# Redesigning an antibody Fv against a bacterial toxin, one mutant at a time

The residue that stands out on this target, a toxin from Gammaproteobacteria, is a tryptophan on a helix: broad, aromatic and within reach of an antibody. Around it lie oily side chains, and beyond them a band of acidic ones. The binder is an antibody Fv, a VH paired with a VL.

Target sequence: MNYRLTAPAKEDLLSIWEYTTDRWNEQQADQYIDTLDTRFVWLTNTSSQWNPRPEIGDGIYTFPEQSHVIVFWELQSDIEILRVLHRRMDLQRHF
Starting binder, VH and VL: VH: QVQLQQPGSELVRPGASVKLSCKASGYNLKNNESHWVKQRPGQGLEWIGNIIPSPGDTNYNEKFKRKATLTVDTSSNTAYMELSSLTSEDSAVYFCTVLPFPYWGQGTSVTVSS VL: DVVMTQTPLSLPVSLGDQASISCRSSQSALNLIGLNFLHWYLQKPGQSPKLLIYKASNRASGVPDRFSGSGSGTDFTLKISRVEAEDLGVYFCSQKRQGLGTFGGGTKLEIK

Folding the sequences together gives this model.
Amino acid sequence: MNYRLTAPAKEDLLSIWEYTTDRWNEQQADQYIDTLDTRFVWLTNTSSQWNPRPEIGDGIYTFPEQSHVIVFWELQSDIEILRVLHRRMDLQRHF
Amino acid sequence: QVQLQQPGSELVRPGASVKLSCKASGYNLKNNESHWVKQRPGQGLEWIGNIIPSPGDTNYNEKFKRKATLTVDTSSNTAYMELSSLTSEDSAVYFCTVLPFPYWGQGTSVTVSS
Amino acid sequence: DVVMTQTPLSLPVSLGDQASISCRSSQSALNLIGLNFLHWYLQKPGQSPKLLIYKASNRASGVPDRFSGSGSGTDFTLKISRVEAEDLGVYFCSQKRQGLGTFGGGTKLEIK
Repeated sequence: MNYRLTAPAKEDLLSIWEYTTDRWNEQQADQYIDTLDTRFVWLTNTSSQWNPRPEIGDGIYTFPEQSHVIVFWELQSDIEILRVLHRRMDLQRHF
Repeated sequence: QVQLQQPGSELVRPGASVKLSCKASGYNLKNNESHWVKQRPGQGLEWIGNIIPSPGDTNYNEKFKRKATLTVDTSSNTAYMELSSLTSEDSAVYFCTVLPFPYWGQGTSVTVSS
Repeated sequence: DVVMTQTPLSLPVSLGDQASISCRSSQSALNLIGLNFLHWYLQKPGQSPKLLIYKASNRASGVPDRFSGSGSGTDFTLKISRVEAEDLGVYFCSQKRQGLGTFGGGTKLEIK
């Protein structure tokens, strides 16, 4: 099982990188993107830890990472990362 | 500043196990991964593995899956690597690090005496 | 798995020479947001590796401007415009992608 990023998820990651760079520094931003990459790989191997969120949409799962929530689903035996949203955002309004 | 503190050396017997420590300061192992690297004398760097402390998942280089066990104690902010069934091939310097950052421990020289 | 091939393995120089070291990755070093996550380290005898260049072309703090990195995707180069005695040692390229770290085999920069 592998992971893929949607275009919105890539935009979310770039925004996170830019915000983290401005708020802290570039090294912290690089580290956080790398941590998210490692987490996405981990999700492909640990389906027992996926949090189903049917109230957001059929087949939608989430997983928290620090200040963000990873939103994903299973597609064709892979996972597809749909969004990476700040944990204070209303997930239903962004779907 | 980030510092990764390792003991300088360990002398161990063949067949035994050793648990190497890496105490971090200025870097929180509760939420961040740590890495371990092996270097035999006069040789290159071999990545052993990393650990993600929440939920404690590990990734290993296949060569080390039966040799190394990575753990983290978040209360002491210390990473550990246990090496088992030691042989002379395990005599090396072992670094803890945070890739790709500039922060490396000074390394622990493990000597497996015959 | 990612394989990192460095050339040359040994680079004998005279002080003041230019030096050029190549690193080729079997897979792209572009990360999730399209940045080249390829890094260069220098290791002197008896010391830990020290970061020289991060993300292909950015010098780490305190690294002299005679060091420069270039390249993208799979092919990367480290250049030293004027080698000094403090530059001698073994140079490694490094990448971490999808939870797995790799190092190149190293290039020893040494006096002719």

Numbering runs sequentially along each chain, not by an antibody scheme. The tryptophan is target Trp17, with Leu13, Leu14 and Ile33 nearby and Glu26, Asp30, Asp34 and Asp37 forming the acidic band. In the starting model, VL covers the oily patch with Leu32, Ile33 and Leu35, while its Lys55 and Lys96 pair with acids. VH lies over Gln27, Gln31, Arg39 and Trp42.

Structures and binding effects alike are computed, the latter from how a structure prediction model scores the interface; nothing here is measured. Each mutant is compared with the incumbent, the best design so far.

1. The first mutation is N32Q in VH, in CDR-H1. Asn32 has no steady contact with the target. The mutant is predicted to bind about as well as the incumbent, which stays. Gln32 now hydrogen-bonds to target Gln31, but one polar contact at the edge probably adds little.

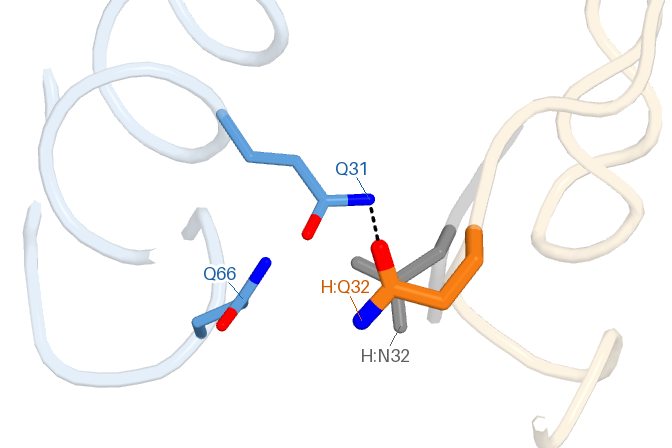
VH N32Q in orange over the old side chain in gray, with target Gln31 and Gln66 in blue. In every panel, a dashed line is a polar contact in that particular model; some don't hold up in repeat predictions, and the text doesn't count them.

2. This mutant combines I52Y, D57T and F101N in VH with Q98I in VL. Ile52 only grazes target Thr38; Asp57 hydrogen-bonds to and packs against Trp42; Phe101 packs on Gln27 and Gln31. VL Gln98 packs on Tyr3 and Val41, and its backbone bonds to Asp37. The mutant is predicted to bind worse, so the incumbent stays. Tyr52 gains Gln31, but Thr57 and Asn101 hold nothing steadily, Ile98 makes only passing contacts, and the binder shifts. The lost contacts may explain the drop, though no single mutation can be blamed.

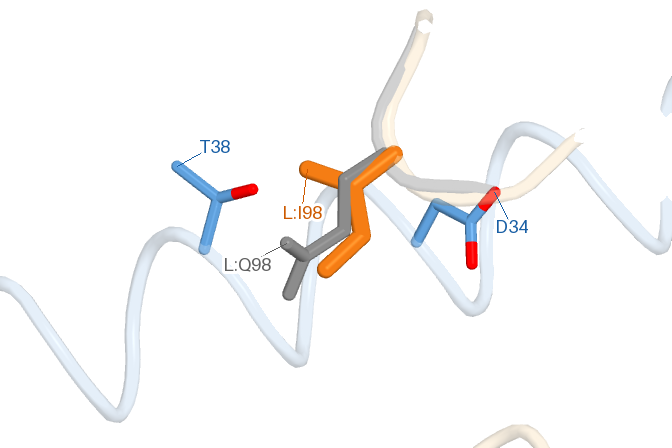
VL Q98I near target Asp34 and Thr38, with the old binder laid onto the new pose.

3. Here VH carries I52Y, S54G and P55Y, and VL again carries Q98I. Ile52 and Ser54 lightly touch target Thr38 and Arg39, Pro55 packs on Arg39, and Gln98 has the contacts just described. By the score this mutant is far inferior, and the incumbent stays. The model settles on no reliable placement, so there are no new contacts to interpret and the cause stays open.

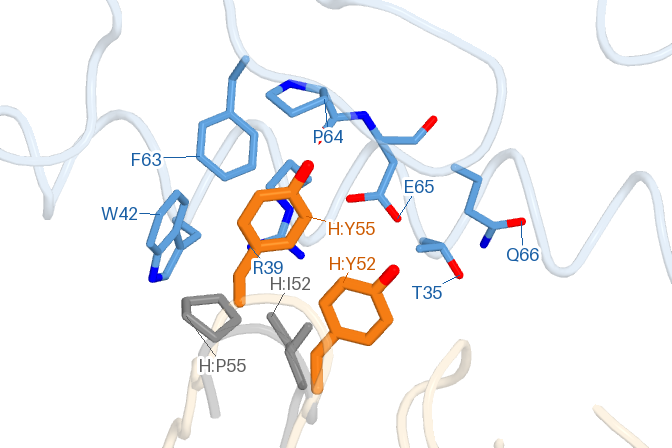
VH P55Y and I52Y laid onto the earlier pose, near target Thr35, Arg39, Trp42, Phe63, Pro64, Glu65 and Gln66.

4. A single mutation, L35T, changes CDR-L1 of VL. Leu35 packs on target Trp17. The mutation is expected to help greatly, and the mutant becomes the incumbent. Thr35 itself touches nothing steadily, and VH Asp57 lets go of Trp42. The binder shifts, however: VL Leu32 reaches Leu36, and VL Gln98 gains hydrogen bonds to Asp34 and Asp37. The smaller side chain may permit that shift, but the contacts alone do not account for so large a gain.

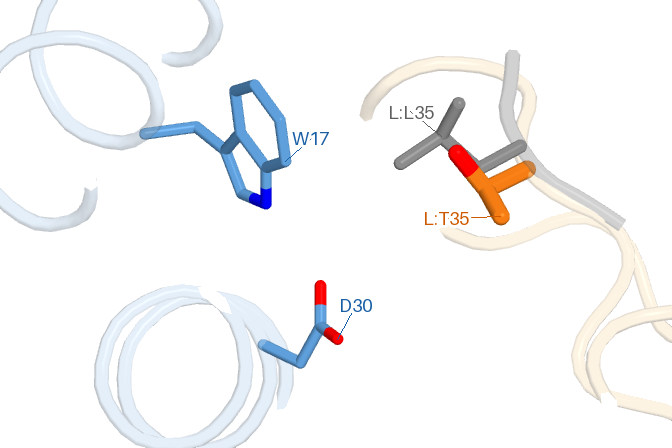
VL L35T beside target Trp17 and Asp30.

5. Next come P55A and P100F in VH with L32F and G99L in VL. In the shifted pose Pro55 only grazes target Gln66, and Pro100 touches nothing steadily. VL Leu32 packs on Tyr3, Leu13, Ile33, Leu36, Asp37 and Phe40, while the backbone of Gly99 bonds to Asp34 and Thr38. The mutant is predicted to bind much worse; the incumbent stays. No dependable pose emerges. Added bulk at several positions may be hard to fit, but the mutations cannot be separated.

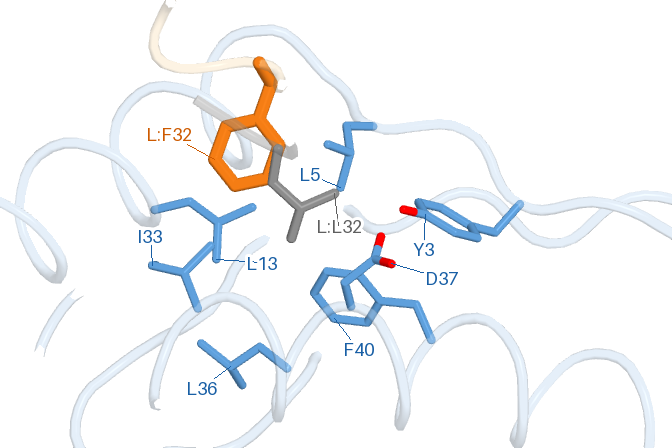
VL L32F among target Tyr3, Leu5, Leu13, Ile33, Leu36, Asp37 and Phe40.

6. This mutant has D57L and P102E in VH, and I33V and T35I in VL. Asp57, Pro102 and Thr35 lack steady contacts, while VL Ile33 packs on target Leu13, Leu14 and Trp17. The combination is superior by the score and becomes the incumbent. Leu57 packs on Thr35 of the target, VL Ile35 returns to Trp17, and Val33 keeps all the contacts of Ile33. Glu102 still touches nothing steadily. More oily surface against the helices probably helps, though the credit is shared.

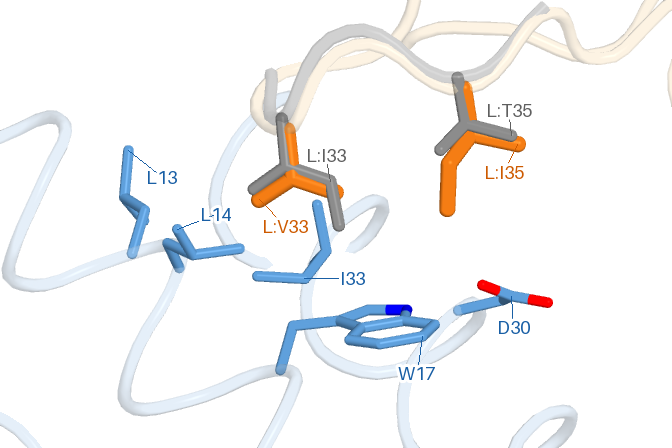
VL I33V and T35I facing target Leu13, Leu14, Trp17, Asp30 and Ile33.

7. L57H and L99F in VH join N31L and R97Y in VL. Leu57 packs on target Thr35, and Leu99 on Gln27. VL Asn31 skims Ile33, and Arg97 forms a salt bridge with Asp37. Together these changes are expected to hurt badly, and the incumbent stays. The predicted complex is too uncertain to read. Tyr97 cannot replace the positive charge facing Asp37, which is one plausible contributor among four.

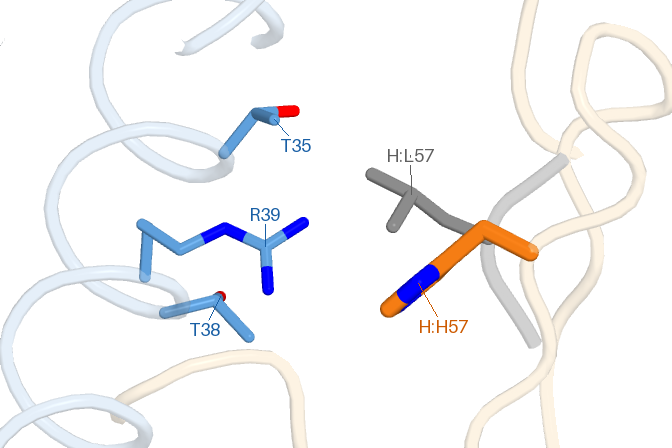
VH L57H laid onto the earlier pose, near target Thr35, Thr38 and Arg39.

8. The mutations are P55F and F101I in VH, with V33I and G99A in VL. Pro55 packs on target Gln66, and Phe101 now has no steady contact. VL Val33 packs on Leu13, Leu14 and Trp17, and the backbone of Gly99 bonds to Asp34 and Thr38. The mutant is far inferior by the score; the incumbent remains. Phe55 adds Thr35, and Ile33 matches the contacts of Val33, but Ala99 loses Asp34, and VH Asn32 and Glu33 lose hydrogen bonds to Gln28 and Gln31. Those losses fit the direction but hardly explain its size.

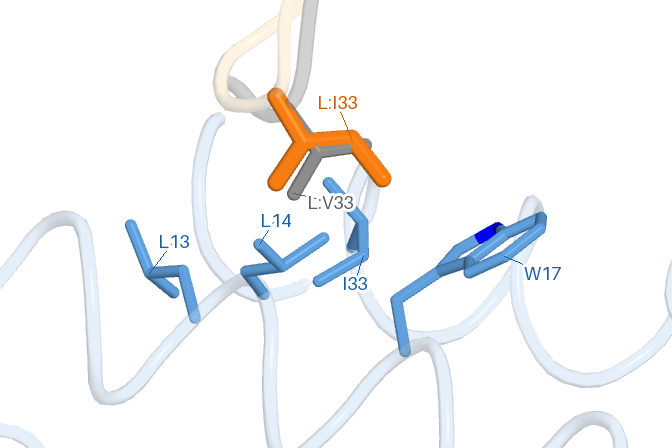
VL V33I against target Leu13, Leu14, Trp17 and Ile33.

9. I52L in VH is tried with L32M, V33A and K96F in VL. Ile52 packs on target Gln31; VL Leu32 and Val33 fill the oily patch; Lys96 forms a salt bridge with Asp34. This mutant is predicted to bind much worse, leaving the incumbent in place. Its pose cannot be trusted. Phe96 gives up a positive charge facing an acid and Ala33 offers less oily surface, so either could contribute.

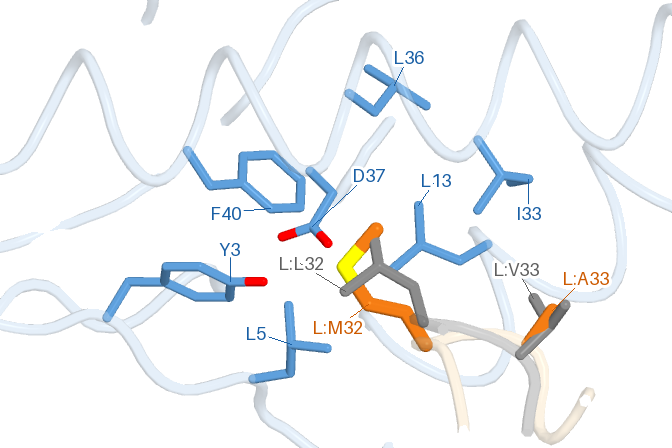
VL L32M and V33A near target Tyr3, Leu5, Leu13, Ile33, Leu36, Asp37 and Phe40.

10. N31L in VH is combined with N31W, V33Y and Q98L in VL. The backbone of VH Asn31 bonds to target Gln31, and VL Asn31 skims Ile33. VL Val33 packs on Leu13, Leu14 and Trp17. VL Gln98 hydrogen-bonds to Asp37, packs on Asp37 and Val41, and makes backbone bonds to Asp34 and Thr38. A large loss is predicted, and the incumbent stays. Again the model finds no firm arrangement. Two large aromatic side chains may crowd the patch, while Leu98 cannot replace the side-chain hydrogen bond.

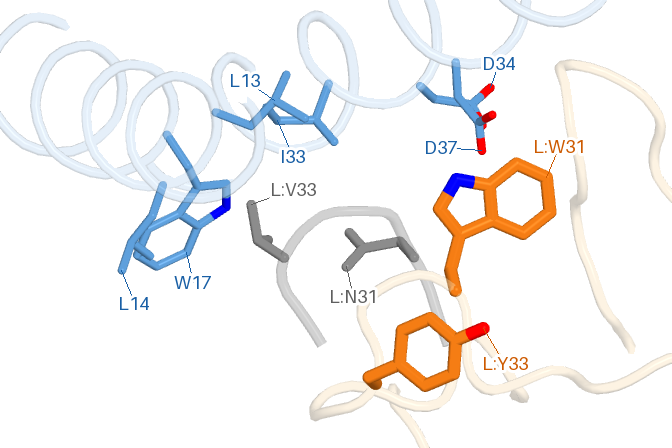
VL V33Y and N31W laid onto the earlier pose, near target Leu13, Leu14, Trp17, Ile33, Asp34 and Asp37.

11. P55Y is now made alone in VH. Pro55 packs on target Gln66. The mutant scores level with the incumbent, which is kept. Tyr55 packs on Thr35 and Gln66, bonds to Gln66, and makes a backbone hydrogen bond to Arg39. VH Tyr27 and Asn32 also reach Gln31, but VH Asn31, VH Ile52 and VL Gln98 each lose a contact. Gains and losses may roughly cancel.

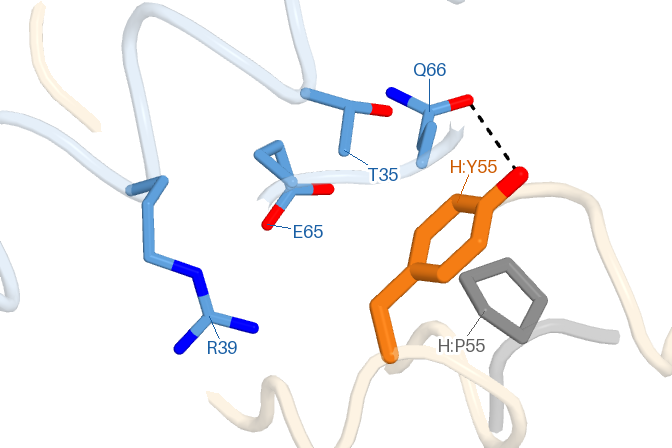
VH P55Y near target Thr35, Arg39, Glu65 and Gln66.

12. K55Y is a lone mutation in CDR-L2 of VL. Lys55 forms salt bridges with target Glu26 and Asp30. The mutant is predicted to bind worse, and the incumbent stays. Tyr55 packs on and hydrogen-bonds to Glu26 but loses Asp30. The binder shifts, leaving VH Glu33 close to Glu26, acid beside acid. An uncharged tyrosine probably cannot make up for lysine's positive charge here.

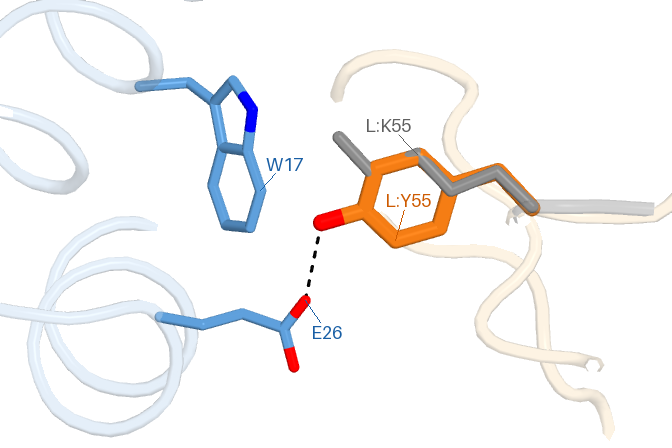
VL K55Y near target Trp17 and Glu26, with the old binder laid onto the new pose.

13. VH takes N32L, P55A and N59Y, and VL takes G99P. Asn32 bonds to target Gln28, Pro55 packs on Gln66, and Asn59 brushes Thr38. The backbone of VL Gly99 bonds to Asp34 and Thr38. The result is a tie by the score, so the incumbent stays. Leu32 packs on Gln31, Tyr59 on Thr38 and Pro99 on Val41, while Ala55 makes a backbone bond to Arg39. New packing may offset the lost hydrogen bonds, with no mutation's share known.

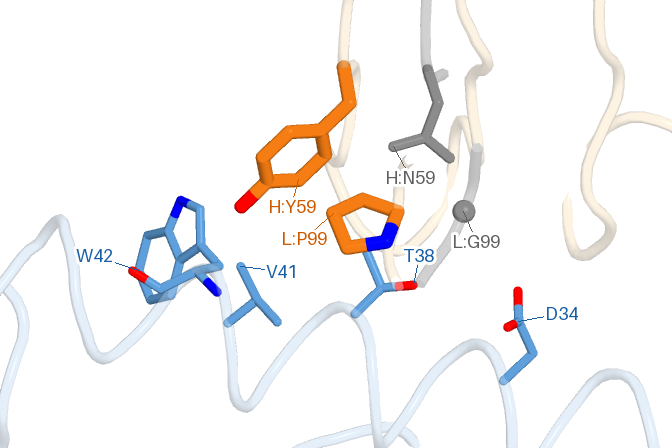
VL G99P and VH N59Y near target Asp34, Thr38, Val41 and Trp42.

14. L32D alone changes CDR-L1 of VL. Leu32 packs on target Tyr3, Leu13, Ile33, Asp37 and Phe40. The mutation is expected to hurt severely, and the incumbent stays. Asp32 bonds to Tyr3 and still packs on Leu5 and Leu13, but it sits near Asp37, and VL Arg97 loses its salt bridge to that same residue. A negative charge suits neither an oily pocket nor an acidic neighbor.

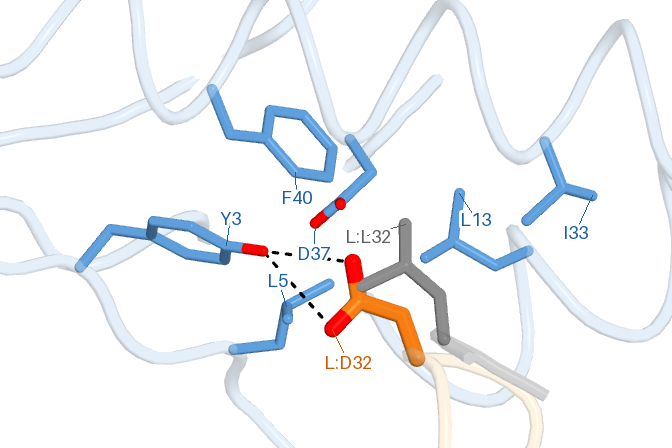
VL L32D near target Tyr3, Leu5, Leu13, Ile33, Asp37 and Phe40.

15. E33Q, P55Y and P100L in VH come with Q98N in VL. Glu33 packs on and makes a backbone bond to target Gln31, but lies near the like-charged Asp34. Pro55 packs on Gln66, and Pro100 touches nothing steadily. VL Gln98 bonds to Asp34, Asp37 and Thr38. The mutant is predicted to bind better and becomes the incumbent. Gln33 hydrogen-bonds to Asp34 and Thr35, Leu100 packs on Asp30, Gln31 and Asp34, and Tyr55 makes a backbone bond to Arg39. Asn98 keeps only a backbone bond to Asp37. Removing the clash of charges at position 33 likely helps, but the mutations are not separated.

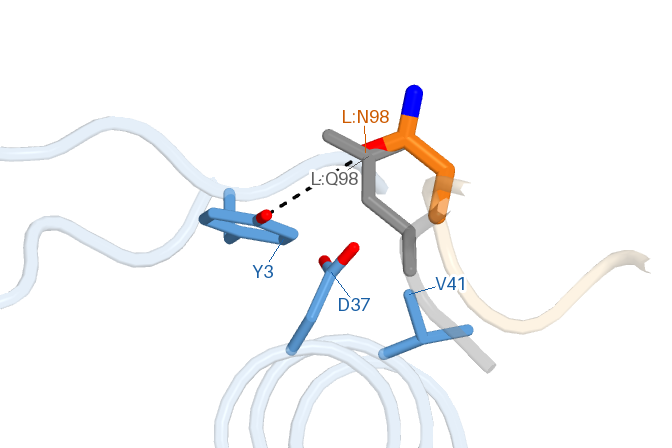
VL Q98N near target Tyr3, Asp37 and Val41, with the old binder laid onto the new pose.

This last mutant is the best design overall, predicted to bind far better than the starting Fv.

Final binder, VH and VL: VH: QVQLQQPGSELVRPGASVKLSCKASGYNLKNNQSHWVKQRPGQGLEWIGNIIPSYGLTNYNEKFKRKATLTVDTSSNTAYMELSSLTSEDSAVYFCTVLLFEYWGQGTSVTVSS VL: DVVMTQTPLSLPVSLGDQASISCRSSQSALNLVGINFLHWYLQKPGQSPKLLIYKASNRASGVPDRFSGSGSGTDFTLKISRVEAEDLGVYFCSQKRNGLGTFGGGTKLEIK

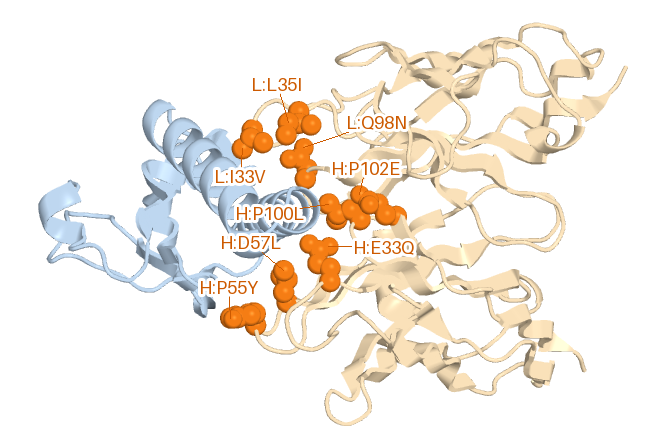
The whole final complex, target pale blue and binder pale orange, with the side chains that differ from the start as orange spheres.

What does this target want from a binder? Around Trp17, the predictions favor oily VL side chains of moderate size. Leucine at VL 32 has the firmest support, since aspartate alone is very costly there. At VL 33, valine and isoleucine make the same contacts, and their ranking is unresolved. At VL 35, threonine clearly beats leucine; isoleucine then arrives in a successful group, so touching Trp17 is not the whole story.

Against the acids, positive charge is favored. Lysine at VL 55 is supported by a single mutation; Lys96 and Arg97 in VL are supported by their salt bridges and by failed groups that replaced them. At VL 98, groups with isoleucine or leucine fail and one with asparagine succeeds, which hints at a polar amide.

On VH, glutamine at 33 suits Asp34 better than glutamate appears to, and leucines at 57 and 100 add packing in groups that score well. Positions 32 and 55 look forgiving: N32Q and P55Y alone change little. The things to avoid are negative charge facing the acids, loss of the VL positive charges, and bulky aromatics in the oily patch, this last with more doubt because they were only tried in groups.